Researcher: A phenylalanine flanked by a glycine and a histidine marks the site on our target, a ChrR-like cupin domain-containing protein from Pseudomonadota.

The target sequence is: MFKTALKAISAAALIALSTAAFAGGDEDHMTQLKDIEWTQFGNTPLHLSVLWGDRETGPYGMYLKIPGGFHVVEHGHTNTYYAVTIQGQWEHTRAGKKEVLPVGSFVMQPGEEFHDDACVGPKDCILLVVQNGKGDVLLPQ

The starting nanobody is: QVQLQESGGGLVQAGGSLRLSCAASGSNLSSAQVTWYRQAPGKQREWVATMTYNGKKIYASSVEGRFTLSRDNAKNTVYLQMNSLKPEDTAVYYCNLFYEGALYWGQGTQVTVSS

Computed backbone of the complex, before any changes:
Amino acid sequence: MFKTALKAISAAALIALSTAAFAGGDEDHMTQLKDIEWTQFGNTPLHLSVLWGDRETGPYGMYLKIPGGFHVVEHGHTNTYYAVTIQGQWEHTRAGKKEVLPVGSFVMQPGEEFHDDACVGPKDCILLVVQNGKGDVLLPQ
Amino acid sequence: QVQLQESGGGLVQAGGSLRLSCAASGSNLSSAQVTWYRQAPGKQREWVATMTYNGKKIYASSVEGRFTLSRDNAKNTVYLQMNSLKPEDTAVYYCNLFYEGALYWGQGTQVTVSS
């Protein structure tokens, strides 16, 4: 009778600890914009945060931050990107057409096509950028 | 023709100050993007600070709080005030201009910070 009661109490305590241990598994997949950790992009004032995948090796998604008033010189990428304006007024120029792209705007930018970008106005621009391959920068010859 | 001339470099003790100048001709700096880069021997060129075409000032984390950009439109000149200098700030400092779709570079000015 005494030994059976002790085993029952011990089993209940272990079950309760196991249940509590499963409660906090998924917060690292949800991040508020204010909590994004920015990394400088190469030798530029641009910053990025990779949200999934690995930009160096394959498909990825990221936030890209362009400082307000900053012009990005003409460039291209090997892979097509898909982008949405999250913050600010993104100016995108491709195929001779310049567009100002407020929050919610979408761009599909074909790979290997040269384009340029700016963030117009004083507020920084934030883009969600998705590529189905690794990221790079191509410069005109 | 656009030309850039950096000046104001020199030898200074750690903790000291220097002011670099980037003077432009053949362009209008009030509508240009001006960037300071630096390059230490054997290292890649490093971004330091940018003044955007609308006057926003952006600094690398290694210099923020110590370096300050300003512009004098009458002199067509951008300044980099460098305070609290450290030996690791030793480099050739280059002014870069993005103007009317093209990039222009100065010849550089040497900054040497002794310990």
């Amino acid at each position: 009778m005494f030994k059976t009661a002790l085993k029952a109490i011990s089993a209940a305590a272990l079950i309760a600890l196991s249940t509590a241990a499963f409660a906090g598994g998924d917060e690292d997949h949800m991040t508020q914009l204010k909590d994004i950790e920015w990394t400088q992009f190469g030798n530029t004032p641009l910053h990025l945060s990779v949200l999934w995948g690995d930009r160096e090796t394959g498909p990825y998604g990221m936030y890209l931050k362009i400082p307000g008033g900053f012009h990005v010189v003409e460039h291209g990428h090997t892979n097509t990107y898909y982008a949405v304006t999250i913050q600010g007024q993104w100016e995108h120029t491709r195929a001779g057409k310049k567009e100002v792209l407020p929050v919610g705007s979408f761009v599909m930018q074909p790979g290997e096509e040269f384009h340029d970008d700016a963030c117009v106005g004083p507020k920084d621009c934030i883009l969600l950028v998705v590529q189905n391959g690794k990221g790079d920068v191509l410069l005109p010859q | 023709q656009v030309q850039l001339q950096e000046s104001g470099g020199g030898l200074v003790q750690a903790g000291g100050s220097l002011r670099l100048s980037c003077a432009a001709s053949g362009s209008n700096l009030s509508s240009a993007q001006v960037t300071w880069y630096r390059q230490a021997p054997g290292k890649q060129r490093e971004w330091v600070a940018t003044m955007t075409y609308n006057g926003k000032k952006i600094y690398a984390s290694s210099v923020e709080g110590r370096f300050t950009l300003s512009r004098d439109n009458a002199k067509n000149t951008v300044y980099l005030q460098m305070n609290s200098l450290k030996p690791e700030d030793t480099a050739v400092y280059y002014c870069n201009l993005f103007y009317e779709g093209a990039l222009y570079w100065g010849q550089g000015t040497q900054v040497t910070v002794s310990s």

Modeller: That residue is the target's Phe70, numbering each chain sequentially, with no antibody scheme. Every structure and binding effect here is computed, not measured.

Researcher: The binder's Gln33, in CDR1, rests against target Phe70 and hydrogen-bonds to the His71 backbone. Does Gln33 to Val favour or disfavour binding?

Modeller: It strongly disfavours predicted binding, so the starting design remains the reference. No reliable pose emerges, perhaps because valine cannot supply that hydrogen bond.

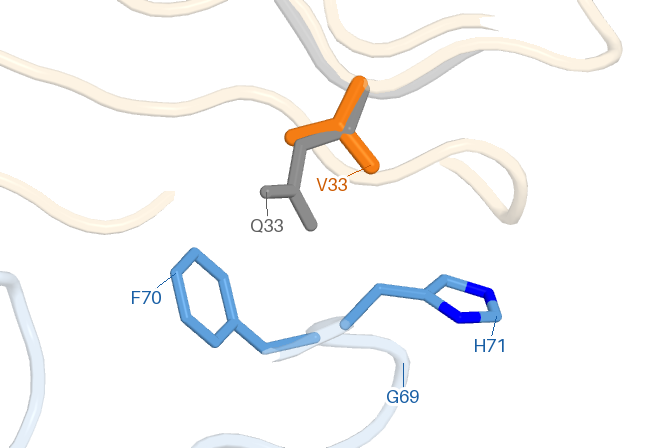
Gln33 to Val, overlaid on the earlier pose, with the old side chain gray, the new orange, and target Gly69, Phe70 and His71 blue. Throughout, dashed lines are the polar contacts of just the one model drawn; the text counts only contacts that most of the models share.

Researcher: Asn54, in CDR2, hydrogen-bonds to the backbone of target Gly121. How does the Asn54 to Thr mutant compare?

Modeller: It closely matches the reference in predicted affinity and is not kept. Threonine only grazes target Gly68 and Gly69, suggesting the bond contributes little.

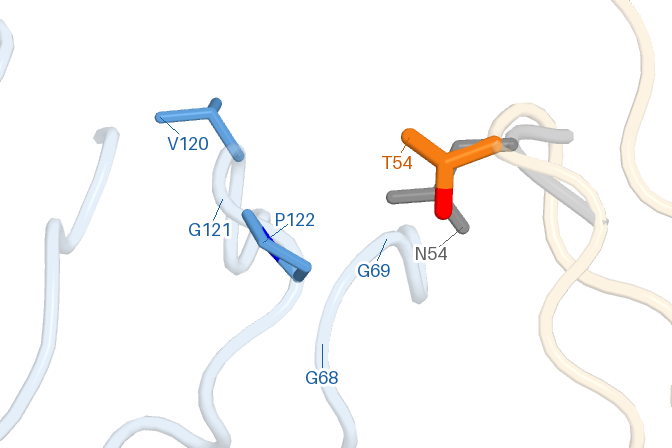
Asn54 to Thr, with target Gly68, Gly69 and Gly121.

Researcher: Phe98, in CDR3, lies against target His71 and Val73. True or false: Phe98 to Tyr costs binding.

Modeller: False; it gains predicted binding and becomes the reference. Tyrosine adds a hydroxyl but touches the same residues, so the contacts leave the gain unexplained.

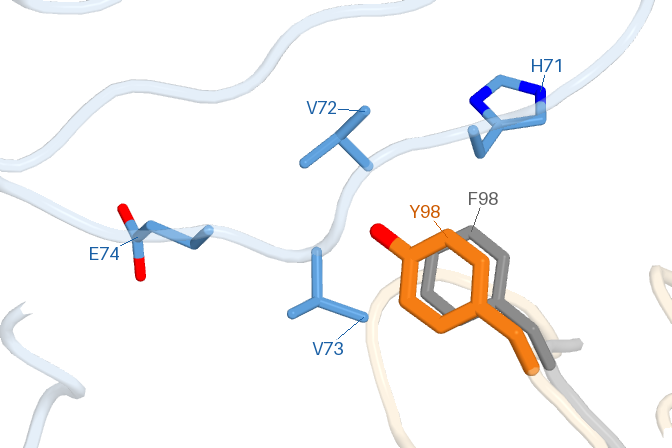
Phe98 to Tyr, with target His71 and Val73.

Researcher: In CDR2, Lys56 forms a salt bridge with target Asp124, and Ile58 meets Pro45 and Pro67. Comment on Lys56 to Arg with Ile58 to Leu.

Modeller: The pair favours predicted binding and is carried forward. Both positions keep their partners, while the binder's Trp47 loses target Gln40. Arginine's broader charged group or leucine's different branching may fit better, but neither mutation is isolated.

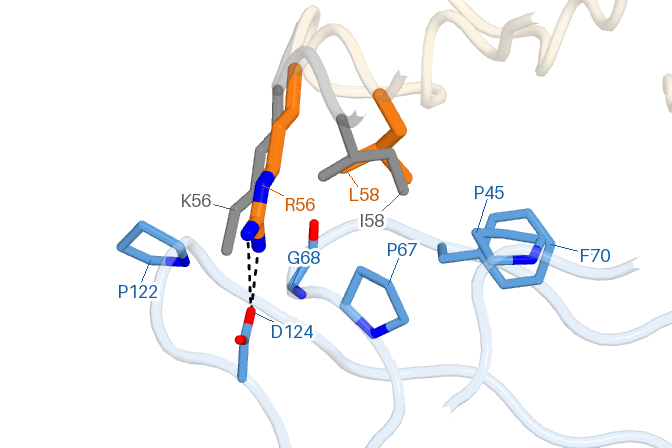
Lys56 to Arg and Ile58 to Leu, with target Pro45, Pro67 and Asp124.

Researcher: The binder's Tyr53 touches target Gly69, and its Leu103 touches Val73. How does Tyr53 to Phe with Leu103 to Asn compare?

Modeller: It falls short of the reference in modelled affinity. Phe53 touches target Gly69 and Val120, Asn103 merely brushes His71, and framework Arg45 and Trp47 lose their backbone hydrogen bonds to target Asn43. Losing hydrophobic contact with Val73 may contribute.

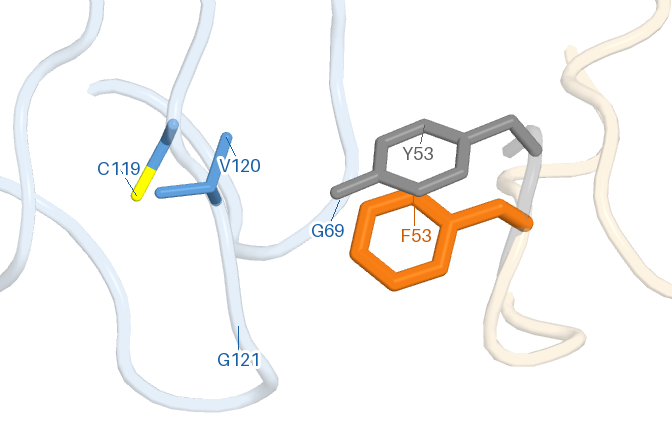
Tyr53 to Phe, with target Gly69 and Val120.

Researcher: The binder's Leu58 sits against target Pro45 and Pro67. True or false: Leu58 to Ala costs binding.

Modeller: True, the predicted loss is large, and no dependable pose remains. A methyl group is probably too short to reach both proline rings.

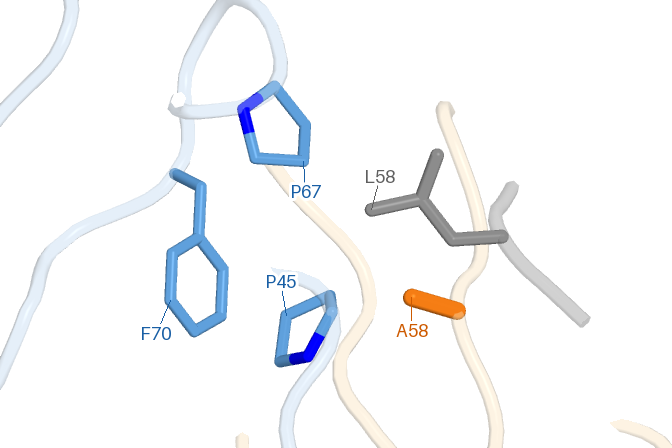
Leu58 to Ala, with target Pro45, Pro67 and Phe70.

Researcher: The binder's Asn54 now only skims target Gly68, Gly69, Gly121 and Pro122. Does Asn54 to Ile favour or disfavour binding?

Modeller: It favours predicted binding and joins the reference. Isoleucine settles against Gly69 and Pro122, and the binder's Gln33 gains packing against target His71. A larger nonpolar side chain plausibly covers this patch better than asparagine or threonine.

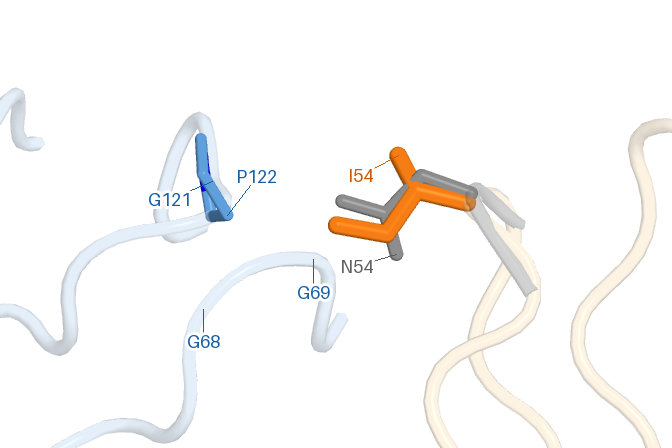
Asn54 to Ile, with target Gly69 and Pro122.

Researcher: The binder's Leu58 contacts target Pro45 and Pro67, and its Tyr98 contacts His71 and Val73. How does Leu58 to Met with Tyr98 to Phe compare?

Modeller: Its predicted affinity falls far short of the reference. Those contacts persist and Met58 adds target Phe70, but the binder's Tyr53 loses a contact with His71. Undoing the earlier tyrosine gain may hurt, as may methionine's flexibility.

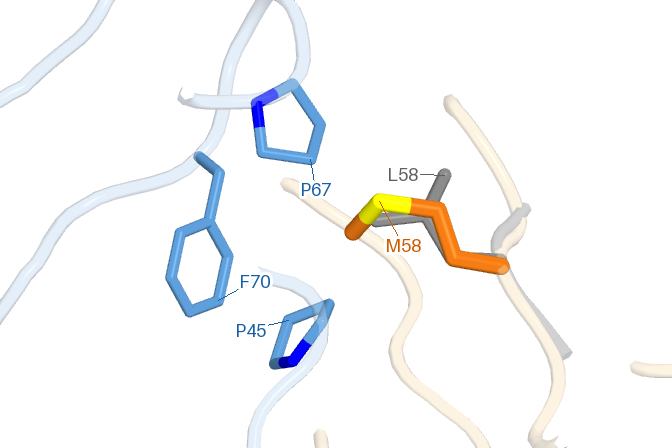
Leu58 to Met, with target Pro45, Pro67 and Phe70.

Researcher: In CDR2, Tyr53 leans on target Gly69 and His71, while Lys57 has no lasting contact. True or false: Tyr53 to Arg with Lys57 to Thr costs binding.

Modeller: False; predicted binding improves, and both mutations are kept. Arg53 forms a salt bridge with target Glu91, while Thr57 still has no steady partner. The charge pairing is a plausible reason, though this mutant cannot separate the two changes.

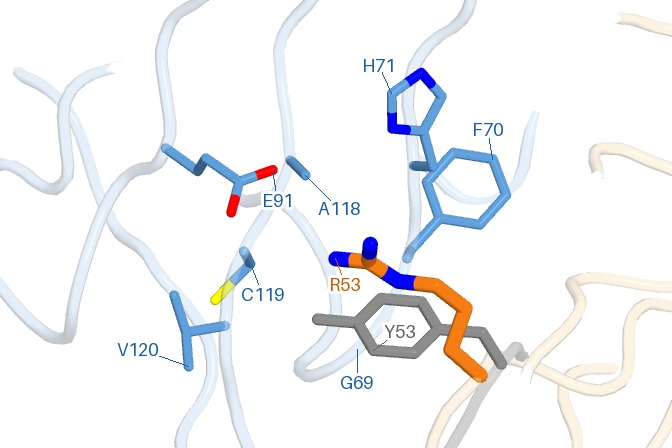
Tyr53 to Arg, with target Gly69, His71 and Glu91.

Researcher: The binder's Gln33 touches target Phe70 and His71, bonding to the latter's backbone, and its Leu103 meets Val73. Comment on Gln33 to His with Leu103 to Val.

Modeller: The pair strongly disfavours predicted binding. The pose shifts, leaving His33 on target Gly69 and Val103 just brushing His71. The binder's Tyr37 reaches Val73 and its Tyr98 bonds to Glu91, but its Trp47 loses packing on Asn43, Thr52 leaves Phe70, and Arg53 loses its salt bridge. The new contacts apparently cannot repay those losses.

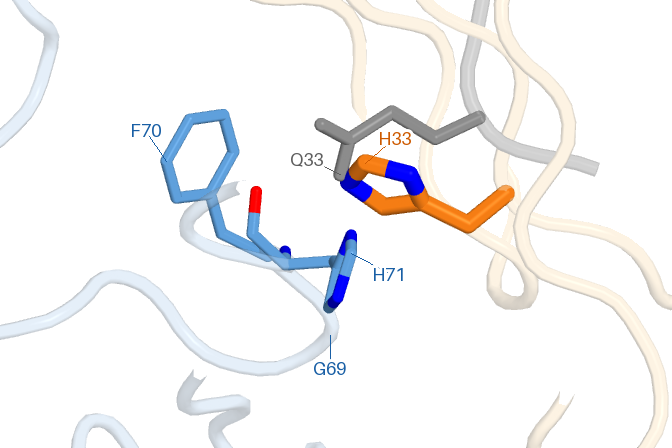
Gln33 to His, with target Gly69, Phe70 and His71.

Researcher: In CDR2, Thr50 touches target Phe70, and Arg56 pairs with Asp124. How does Thr50 to Arg with Arg56 to Gly compare?

Modeller: It falls far below the reference in computed affinity, with no trustworthy pose. Arginine may crowd Phe70, while glycine cannot make the salt bridge.

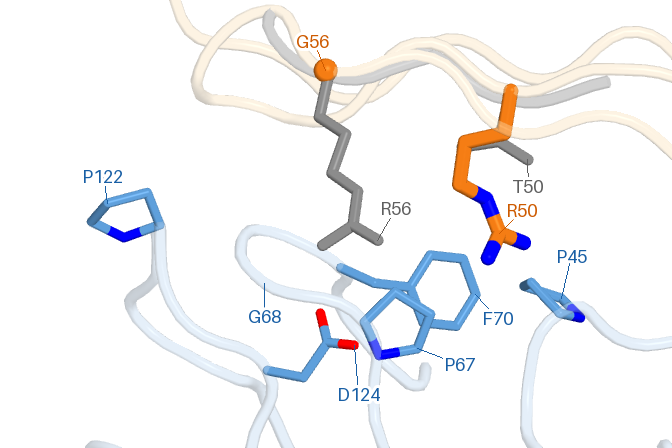
Thr50 to Arg and Arg56 to Gly, overlaid on the earlier pose, with target Phe70 and Asp124.

Researcher: The binder's Thr52 lies on target Gly69 and Phe70, and its Arg53 pairs with Glu91. True or false: Thr52 to Asp with Arg53 to Tyr costs binding.

Modeller: True, much predicted binding is lost, and the pose is uncertain. Burying a carboxylate against Phe70 is probably costly, and tyrosine gives up the charge pairing.

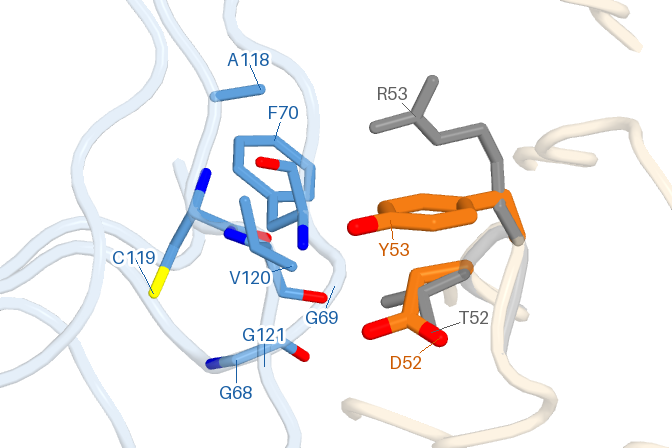
Thr52 to Asp and Arg53 to Tyr, overlaid on the earlier pose, with target Gly69 and Phe70.

Researcher: The binder's Gln33 and Tyr98 now both touch and hydrogen-bond to target His71, with Gln33 also on Phe70. Does Gln33 to Gly with Tyr98 to His favour or disfavour binding?

Modeller: It strongly disfavours modelled binding. The pose moves, Gly33 has no stable contact, His98 touches His71 without the bond, and the binder's Leu103 slides from target Val73 to His71. The two lost bonds may have helped hold the binder in register.

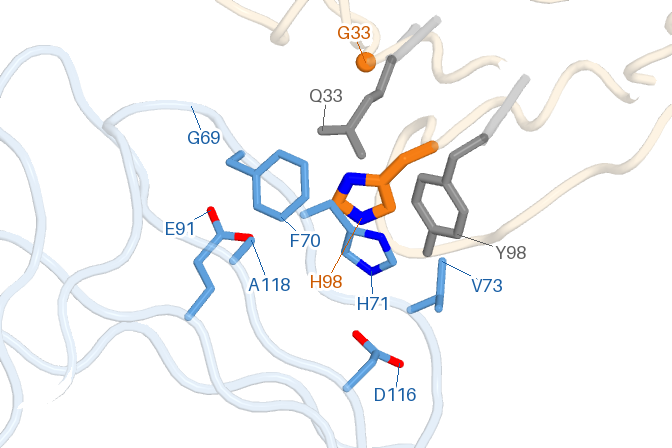
Gln33 to Gly and Tyr98 to His, with target Phe70, His71 and Val73.

Researcher: With the binder's Thr52 on target Gly69 and Phe70, and its Arg53 bridging to Glu91, how does Thr52 to Val with Arg53 to Asn compare?

Modeller: It falls short of the reference in predicted affinity. Valine, shaped like threonine, keeps both contacts, while Asn53 only grazes Gly69. The missing salt bridge is a likely cause, though threonine's hydroxyl may also matter.

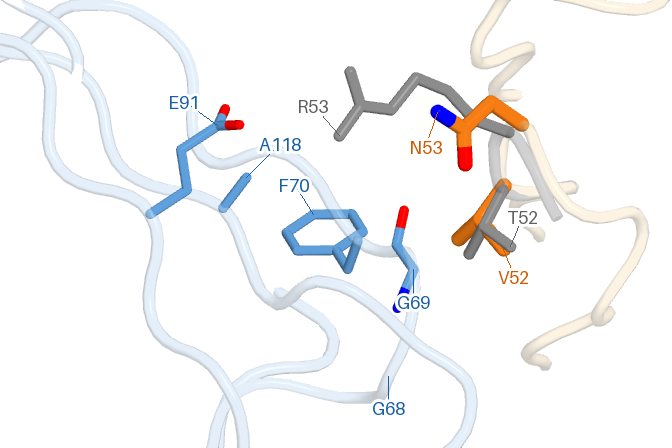
Thr52 to Val and Arg53 to Asn, with target Gly69, Phe70 and Glu91.

Researcher: The binder's Gln33 and Thr50 both meet target Phe70, and Gln33 also holds His71. True or false: Gln33 to Phe with Thr50 to Trp costs binding.

Modeller: True, predicted binding drops sharply, and no convincing pose appears. Two bulky rings probably overfill the space around Phe70.

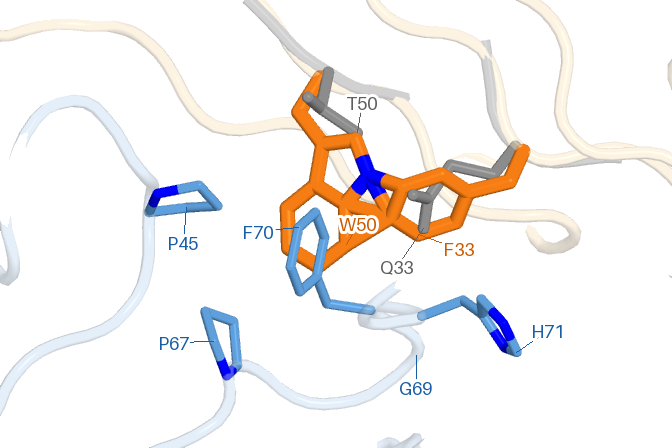
Gln33 to Phe and Thr50 to Trp, overlaid on the earlier pose, with target Phe70 and His71.

Researcher: The binder's Leu58 now spans target Pro45, Pro67 and Phe70, while its Tyr98 touches and bonds to His71. Comment on Leu58 to Phe with Tyr98 to Ser.

Modeller: The pair strongly disfavours predicted binding. Phe58 keeps the prolines but loses Phe70. Ser98 bonds to His71, but neither it nor Gln33 packs there, although the binder's Ile54 gains target Gly68. Poorer packing around Phe70 and His71 may be responsible.

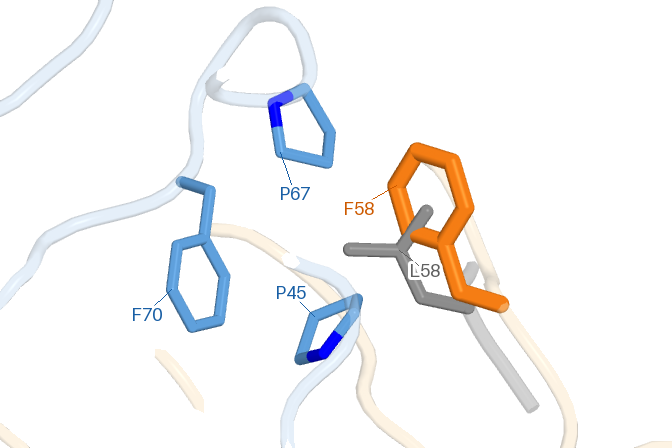
Leu58 to Phe, with target Pro45, Pro67 and Phe70.

Researcher: The binder's Thr50 rests on target Phe70. How does Thr50 to Glu compare?

Modeller: It falls far short of the reference in predicted affinity. Glutamate still touches Phe70, so the likely cost is stripping water from a charge beside a nonpolar ring.

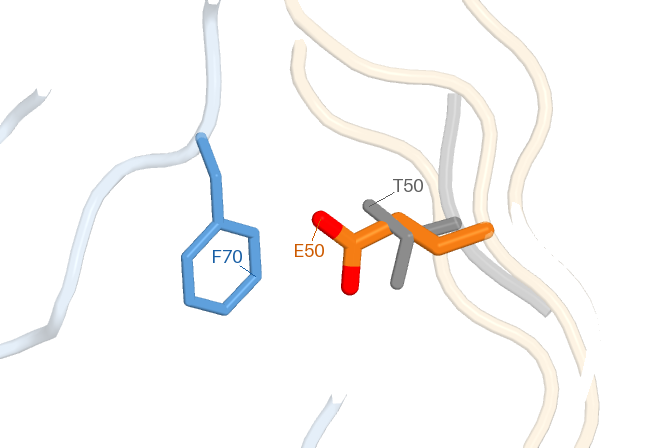
Thr50 to Glu, with target Phe70.

Researcher: Which design comes out best overall?

Modeller: The one carrying Tyr53 to Arg, Asn54 to Ile, Lys56 to Arg, Lys57 to Thr, Ile58 to Leu and Phe98 to Tyr. It is predicted to bind far better than the start, with a confidently modelled interface.

Its sequence is: QVQLQESGGGLVQAGGSLRLSCAASGSNLSSAQVTWYRQAPGKQREWVATMTRIGRTLYASSVEGRFTLSRDNAKNTVYLQMNSLKPEDTAVYYCNLYYEGALYWGQGTQVTVSS

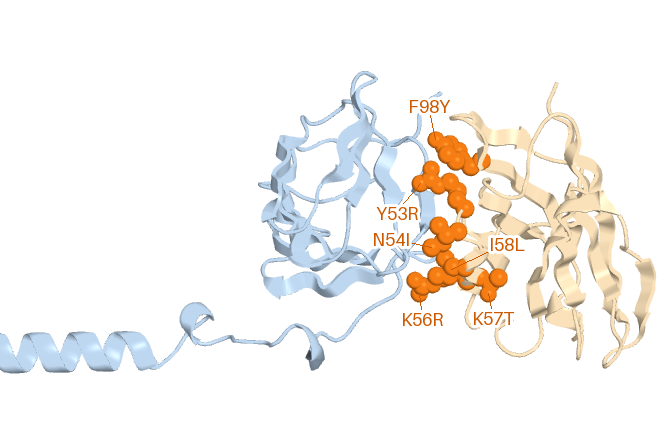
The final complex, with the target pale blue, the binder pale orange, and side chains differing from the start as orange spheres.

Researcher: What does this target want from a binder?

Modeller: The predictions favour compact, uncharged Thr50 and Thr52 against the target's Phe70, with Gln33 and Tyr98 both packing on and hydrogen-bonding to its His71. Around that centre they favour aliphatic side chains: Leu58 on target Pro45 and Pro67, Ile54 on Gly69 and Pro122, and Leu103 on Val73. Arg53 and Arg56 pair with target Glu91 and Asp124, while framework Arg45 and Trp47 hold its Asn43.

They argue against charge or bulk beside Phe70, replacing Gln33, and shrinking Leu58. The preferences at binder positions 52, 53, 56 and 103 are less certain, because they rest on paired mutations alone.